Engineer: The target is a DUF488 domain-containing protein: MTFQIKRIYDDVSADDGCRVLVDRLWPRGVSTERARLDAWLKDVAPSPALRAWWNHDPARLDEFTARYRAELEGDTDTLRAVDELRQLAAHNPPTTTLLYGAKDPHVNHARVLAEYLAAPPHP

The starting minibinder is: NYYDDYWGGMYDYESFEGQVPIFIRLNSNLMRRDARNGRLDNPESARSLIRLIRVRYERLLRLRQQ

Predicted starting complex, target first:
Amino acid sequence: MTFQIKRIYDDVSADDGCRVLVDRLWPRGVSTERARLDAWLKDVAPSPALRAWWNHDPARLDEFTARYRAELEGDTDTLRAVDELRQLAAHNPPTTTLLYGAKDPHVNHARVLAEYLAAPPHP
Amino acid sequence: NYYDDYWGGMYDYESFEGQVPIFIRLNSNLMRRDARNGRLDNPESARSLIRLIRVRYERLLRLRQQ
Repeated sequence: MTFQIKRIYDDVSADDGCRVLVDRLWPRGVSTERARLDAWLKDVAPSPALRAWWNHDPARLDEFTARYRAELEGDTDTLRAVDELRQLAAHNPPTTTLLYGAKDPHVNHARVLAEYLAAPPHP
Repeated sequence: NYYDDYWGGMYDYESFEGQVPIFIRLNSNLMRRDARNGRLDNPESARSLIRLIRVRYERLLRLRQQ
């Protein structure tokens, strides 16, 4: 299974595979027809409190990354959403594309999530 | 859907009523993908598809109870 990230505003490609929106809010100006989504897993996104504290500030990215990983490992609703995401990816091999709305391809939660999902499980 | 085109990220999709058309669309997309990939004849794949749809439906029901 391979996870990659892509802005939801970029063109749909057959190479995208399983297309999963991982933002909490539906992105402005995107129709359900144009998005070609296989899933919208809003509960996998950072909590509202964490997102508000972070507000995409690059200077806080390291701390955001640590707090978001803690949510992915410990928050009940987030765990359920991650489990559903892994089930979707296993059902739709080989590629799952995590879609996000943020403009910065390096300072966004989808990158943190993709790296989290790609990490090997603890031995 | 005019909410997708004009108020997409601004409209409250947290409600049950806002989520119903999304639920229908996304399950249809998943089923069409399985049909295109020849997975509907495989019992293991069919059980996985049903499990995924059930998870989504249960999430929708939790919204109605809020």

Analyst: All structures and outcomes here are computed predictions, with nothing measured in a lab.

Engineer: Which is predicted to bind more tightly, the W7Y+S48F variant or our first reference, the starting design?

Analyst: The variant, which becomes the reference. In binder helix 2, S48 hydrogen-bonds to target H91, whereas F48 rests against target Q87, L88 and H91. Binder L52 leaves that patch for target E84, binder R51 gains a hydrogen bond to target Q87, and binder I22 reaches target W26. Neither side chain at loop position 7 has a lasting contact, so the phenyl ring's broad coverage is a plausible explanation, though the replacements aren't tested separately.

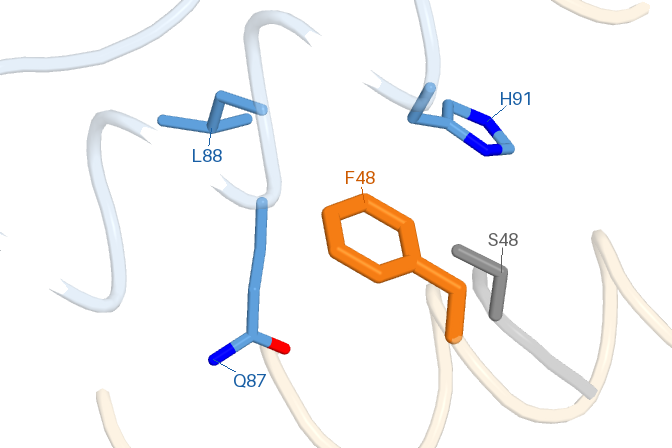
S48F beside target Q87, L88 and H91, with the old side chain gray, the new one orange and target residues blue. In every panel, a dashed line is a polar contact in that particular model; some don't hold up in repeat predictions, and the text doesn't count them.

Engineer: Is Y13P expected to be a better binder than the reference?

Analyst: No, they're on par in the prediction, so Y13 stays. Tyrosine and proline at this binder loop position both lie against target W26, suggesting that a small nonpolar ring is enough for that contact.

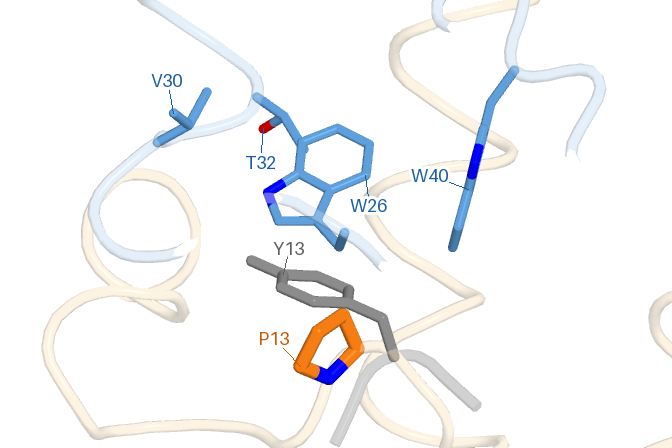
Y13P with target W26, V30, T32 and W40.

Engineer: Tell me plainly whether L26G+N29L helps or harms predicted binding.

Analyst: It harms it badly. In binder helix 1, L26 covers target L37, A39 and W40, while N29 hydrogen-bonds to the backbone of target L37. The variant has no reliable placement. Glycine removes packing and can loosen a helix, and leucine's side chain cannot hydrogen-bond, so either could be responsible.

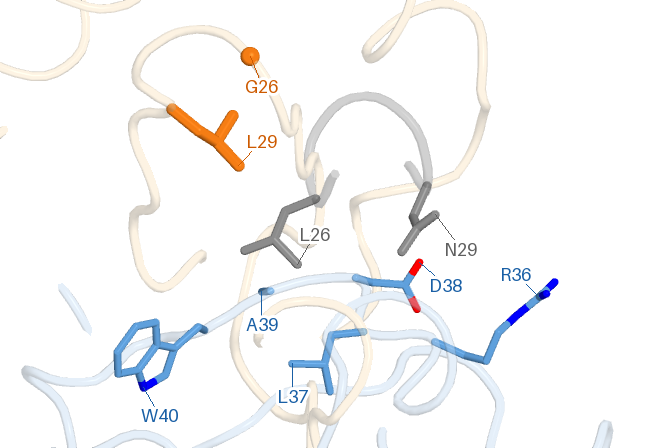
L26G+N29L overlaid on the reference pose, with target L37, A39 and W40.

Engineer: Does Y7W+N29Y lose affinity for the target?

Analyst: Yes, a large loss is predicted, and its pose is uncertain. Binder position 7, which has no steady contact, merely regains its starting residue. Tyrosine may be too bulky where binder N29 meets the target backbone at L37, but this pair cannot establish that.

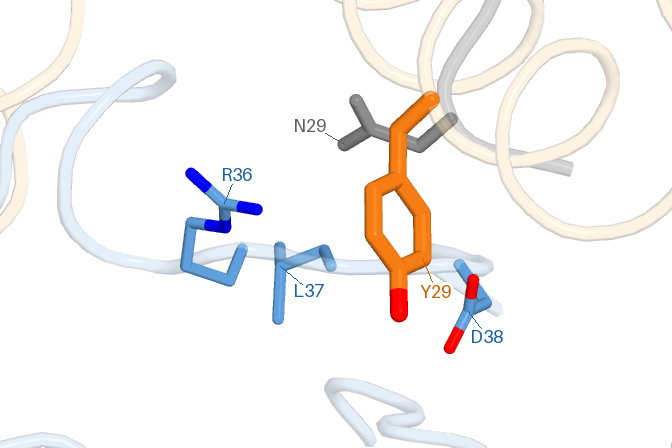
N29Y overlaid on the reference pose, with target R36, L37 and D38.

Engineer: I need a binder at least as good as the reference. Does E14Y clear that bar?

Analyst: No, it is predicted to fall far short. Binder loop residue E14 touches target L25 and forms a salt bridge with target K42. Tyrosine lacks the negative charge for that pairing, a likely cause, although there is no dependable pose to inspect.

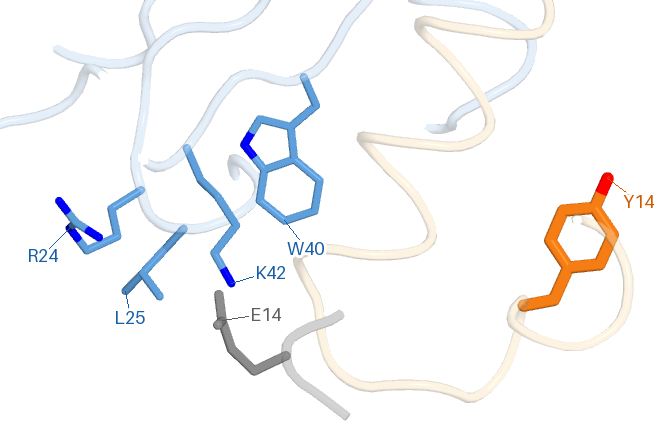
E14Y overlaid on the reference pose, with target L25, W40 and K42.

Engineer: Compare Y13W with the reference: which binds more tightly?

Analyst: The reference, by a wide predicted margin. The variant cannot be placed with confidence. Since both tyrosine and proline fit against target W26, I infer that tryptophan's larger ring system is hard to accommodate in this binder loop.

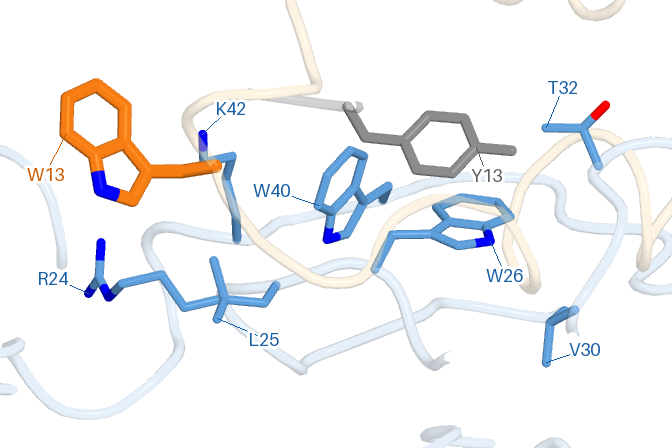
Y13W overlaid on the reference pose, with target W26, T32 and W40.

Engineer: Would L30V+R56H make a better binder?

Analyst: No, a much poorer one is predicted, with no settled pose. L30 in binder helix 1 sits against target D38 and L88. R56 in binder helix 2 hydrogen-bonds to the backbone of target D38 and pairs with the charge of target E84. Both new side chains are shorter, and histidine is mostly neutral, so lost reach or lost charge could explain it.

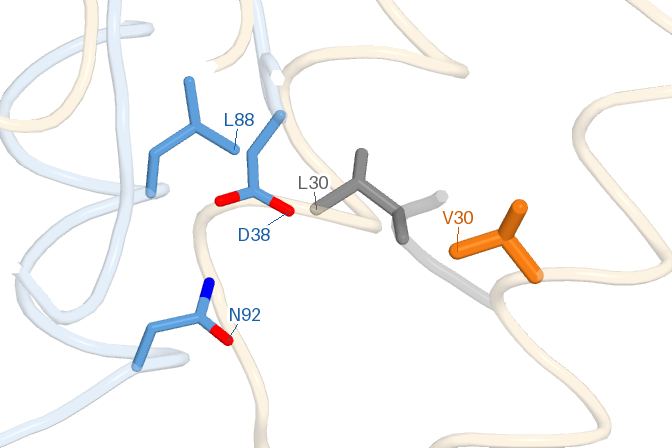
L30V overlaid on the reference pose, with target D38, L88 and N92.

Engineer: Does M10Y+S45N help or harm?

Analyst: It harms predicted binding. Binder loop residue M10 has no steady partner, while Y10 meets target L25 and P27. In binder helix 2, N45 presses on target H91, which S45 only grazes. But the pose shifts, breaking the hydrogen bonds from binder R39 to target N92 and from binder R51 to target Q87. Those losses may outweigh the added packing.

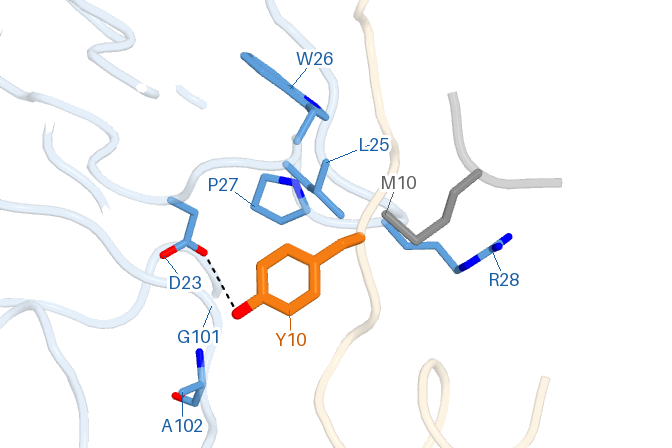
M10Y with the old binder overlaid on the new pose, beside target L25, P27 and R28.

Engineer: Does R59D cost any affinity?

Analyst: Yes, predicted affinity drops. R59 in binder helix 2 forms a salt bridge with target E84, whereas D59 puts a negative charge near target D43. The binder moves, and its E14 loses the salt bridge to target K42. This acidic part of the target probably repels aspartate.

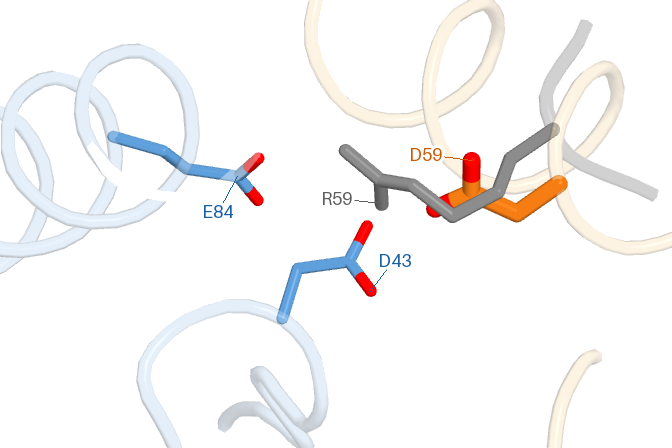
R59D with target D43 and E84.

Engineer: Does S45D+R59W at least match the reference?

Analyst: No, it is predicted to fall well below it, without a trustworthy pose. In binder helix 2, tryptophan gives up the salt bridge to target E84, while aspartate adds a charge where S45 brushes target H91. Both variants lacking R59 fare worse, which suggests its charge is useful, but S45D may contribute here.

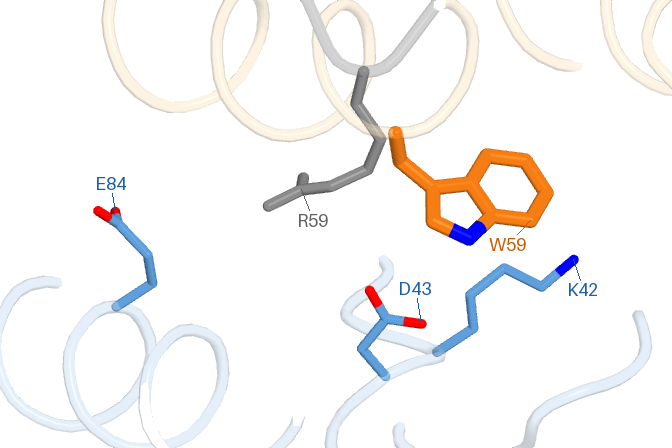
R59W with target K42, D43 and E84.

Engineer: Which should bind more tightly, R33K+D34G or the reference?

Analyst: The prediction strongly favors the reference and leaves the variant's placement unresolved. In binder helix 1, R33 forms a salt bridge with target D38, hydrogen-bonds to the backbone of target G17 and touches target N92. Binder D34 contacts target H91 through packing and a hydrogen bond. Lysine keeps the charge but lacks arginine's spread of hydrogen-bond donors, and glycine may weaken the helix. Their effects can't be separated.

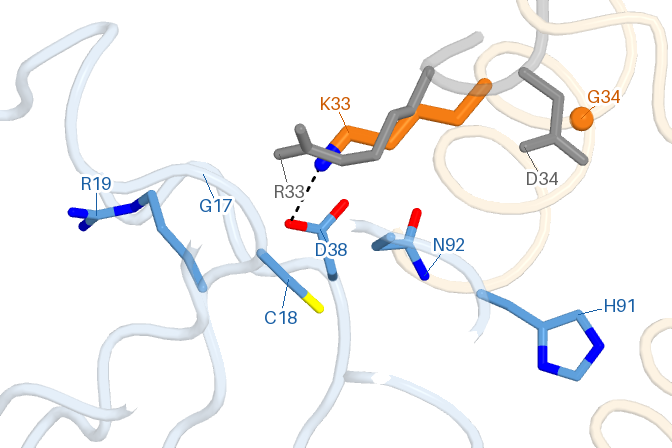
R33K+D34G with target G17, D38, H91 and N92.

Engineer: Is the I22Y version a better binder?

Analyst: No, it is predicted to be far poorer. I22 in binder helix 1 nestles against target W26 and W40. Tyrosine might seem a natural partner for tryptophans, but its length and polar tip may not fit there. No reliable pose is available to confirm that.

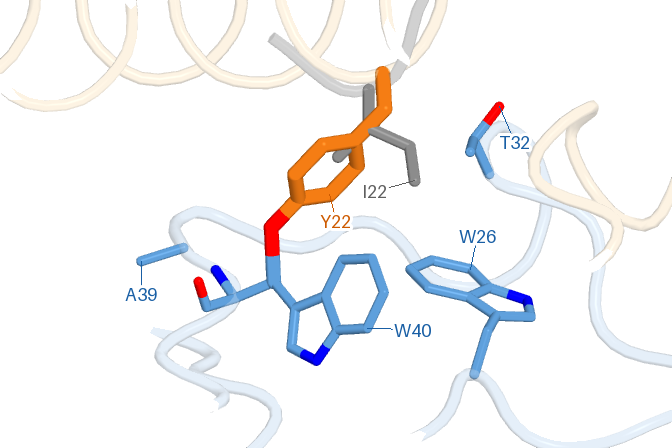
I22Y with target W26, T32, A39 and W40.

Engineer: Plainly, does R51P help or harm?

Analyst: It severely harms modelled binding and leaves the pose in doubt. Binder R51 hydrogen-bonds to target Q87. Proline cannot make that bond and also lacks the backbone amide hydrogen a helix relies on, so it may distort binder helix 2, which carries F48 and R56.

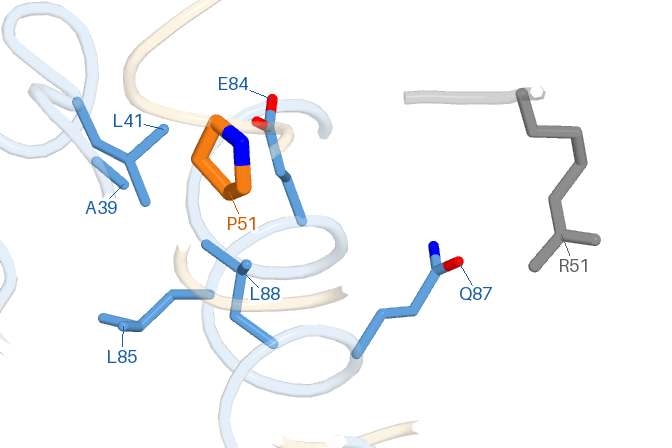
R51P overlaid on the reference pose, with target E84, Q87 and L88.

Engineer: Does N29W lose affinity?

Analyst: Yes, the predicted loss is large, with no convincing pose. This time binder position 29 changes alone. Variants carrying leucine, tyrosine or tryptophan there all fare far worse, consistent with a need for a small polar side chain that hydrogen-bonds to the backbone of target L37.

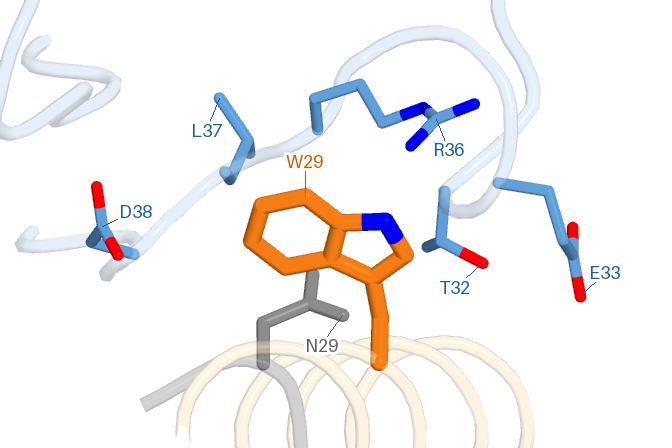
N29W with target R36, L37 and D38.

Engineer: Is L26T at least as good as the reference?

Analyst: Yes, it is predicted to surpass it, and becomes the new reference. Binder L26 contacts target L37, A39 and W40; T26 keeps the first two and trades W40 for D38. Binder Y13 now touches target T32, binder R25 hydrogen-bonds to that same residue, and binder E14 meets target W40. Threonine may let helix 1 settle closer while keeping packing that glycine cannot offer.

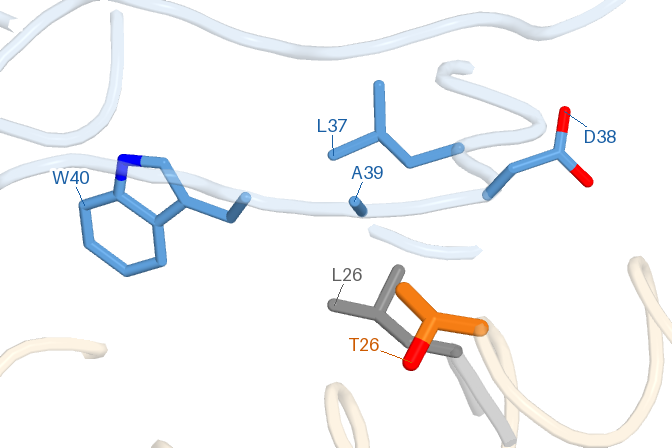
L26T with target L37, D38, A39 and W40.

Engineer: Compare D34M with that reference: which binds more tightly?

Analyst: D34M, according to the prediction, so it is carried forward. Binder D34's hydrogen bond to target H91 disappears, and M34 only skims target H91 and N92. Nearby, binder L30 gains a backbone hydrogen bond to target D38, and binder R33 settles against target G17 and C18. However, binder E14 leaves target W40, binder R39 loses its hydrogen bond to target N92, and binder R56 loses its salt bridge to target E84. These mixed changes don't clearly explain the gain.

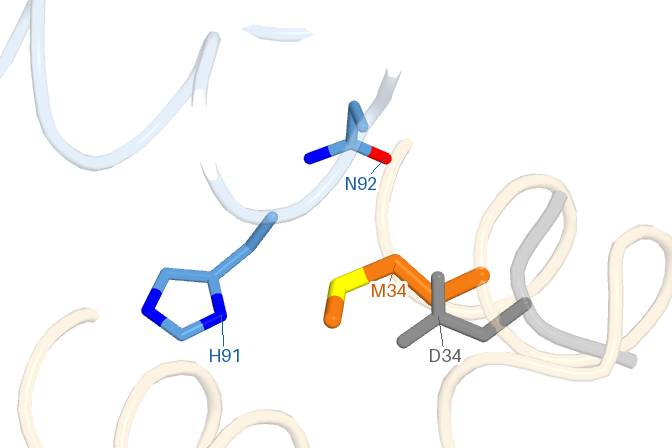
D34M with target H91 and N92.

Engineer: Which design is best overall?

Analyst: W7Y+L26T+D34M+S48F, which is predicted to be far better than the start and has a confidently modelled interface. Its sequence is: NYYDDYYGGMYDYESFEGQVPIFIRTNSNLMRRMARNGRLDNPESARFLIRLIRVRYERLLRLRQQ

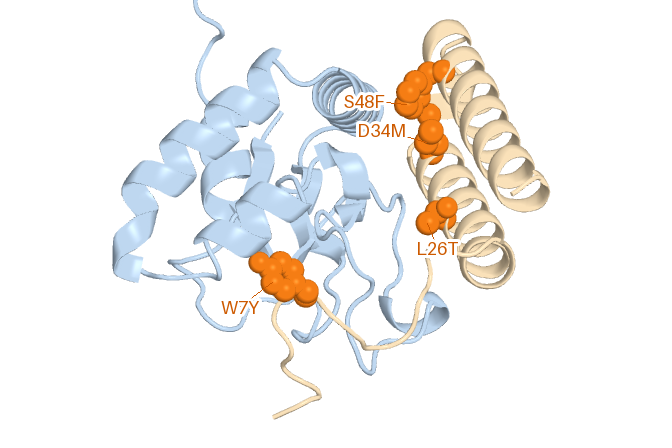
The final complex, with the target pale blue, the binder pale orange and side chains that differ from the start as orange spheres.

Engineer: What does this target want from a binder?

Analyst: The predictions favor a close fit between binder helix 1 and the target loop from L37 to W40. On the binder, that means moderately sized, nonpolar I22 against the target's tryptophans, compact T26, small polar N29 for the backbone hydrogen bond, and probably L30 for packing and R33 for the charge of target D38. Methionine is preferred to aspartate at binder position 34, despite little direct contact.

In the binder loop, they favor acidic E14 opposite target K42, and tyrosine or proline at position 13. In binder helix 2, they favor aromatic F48 over target Q87, L88 and H91, and long, hydrogen-bonding R56, though neither is tested alone. Binder R59 is preferred to aspartate, even though its salt bridge is absent from the final model.

They disfavor extra bulk at binder positions 13, 22 and 29, negative charge near target D43, and proline within helix 2.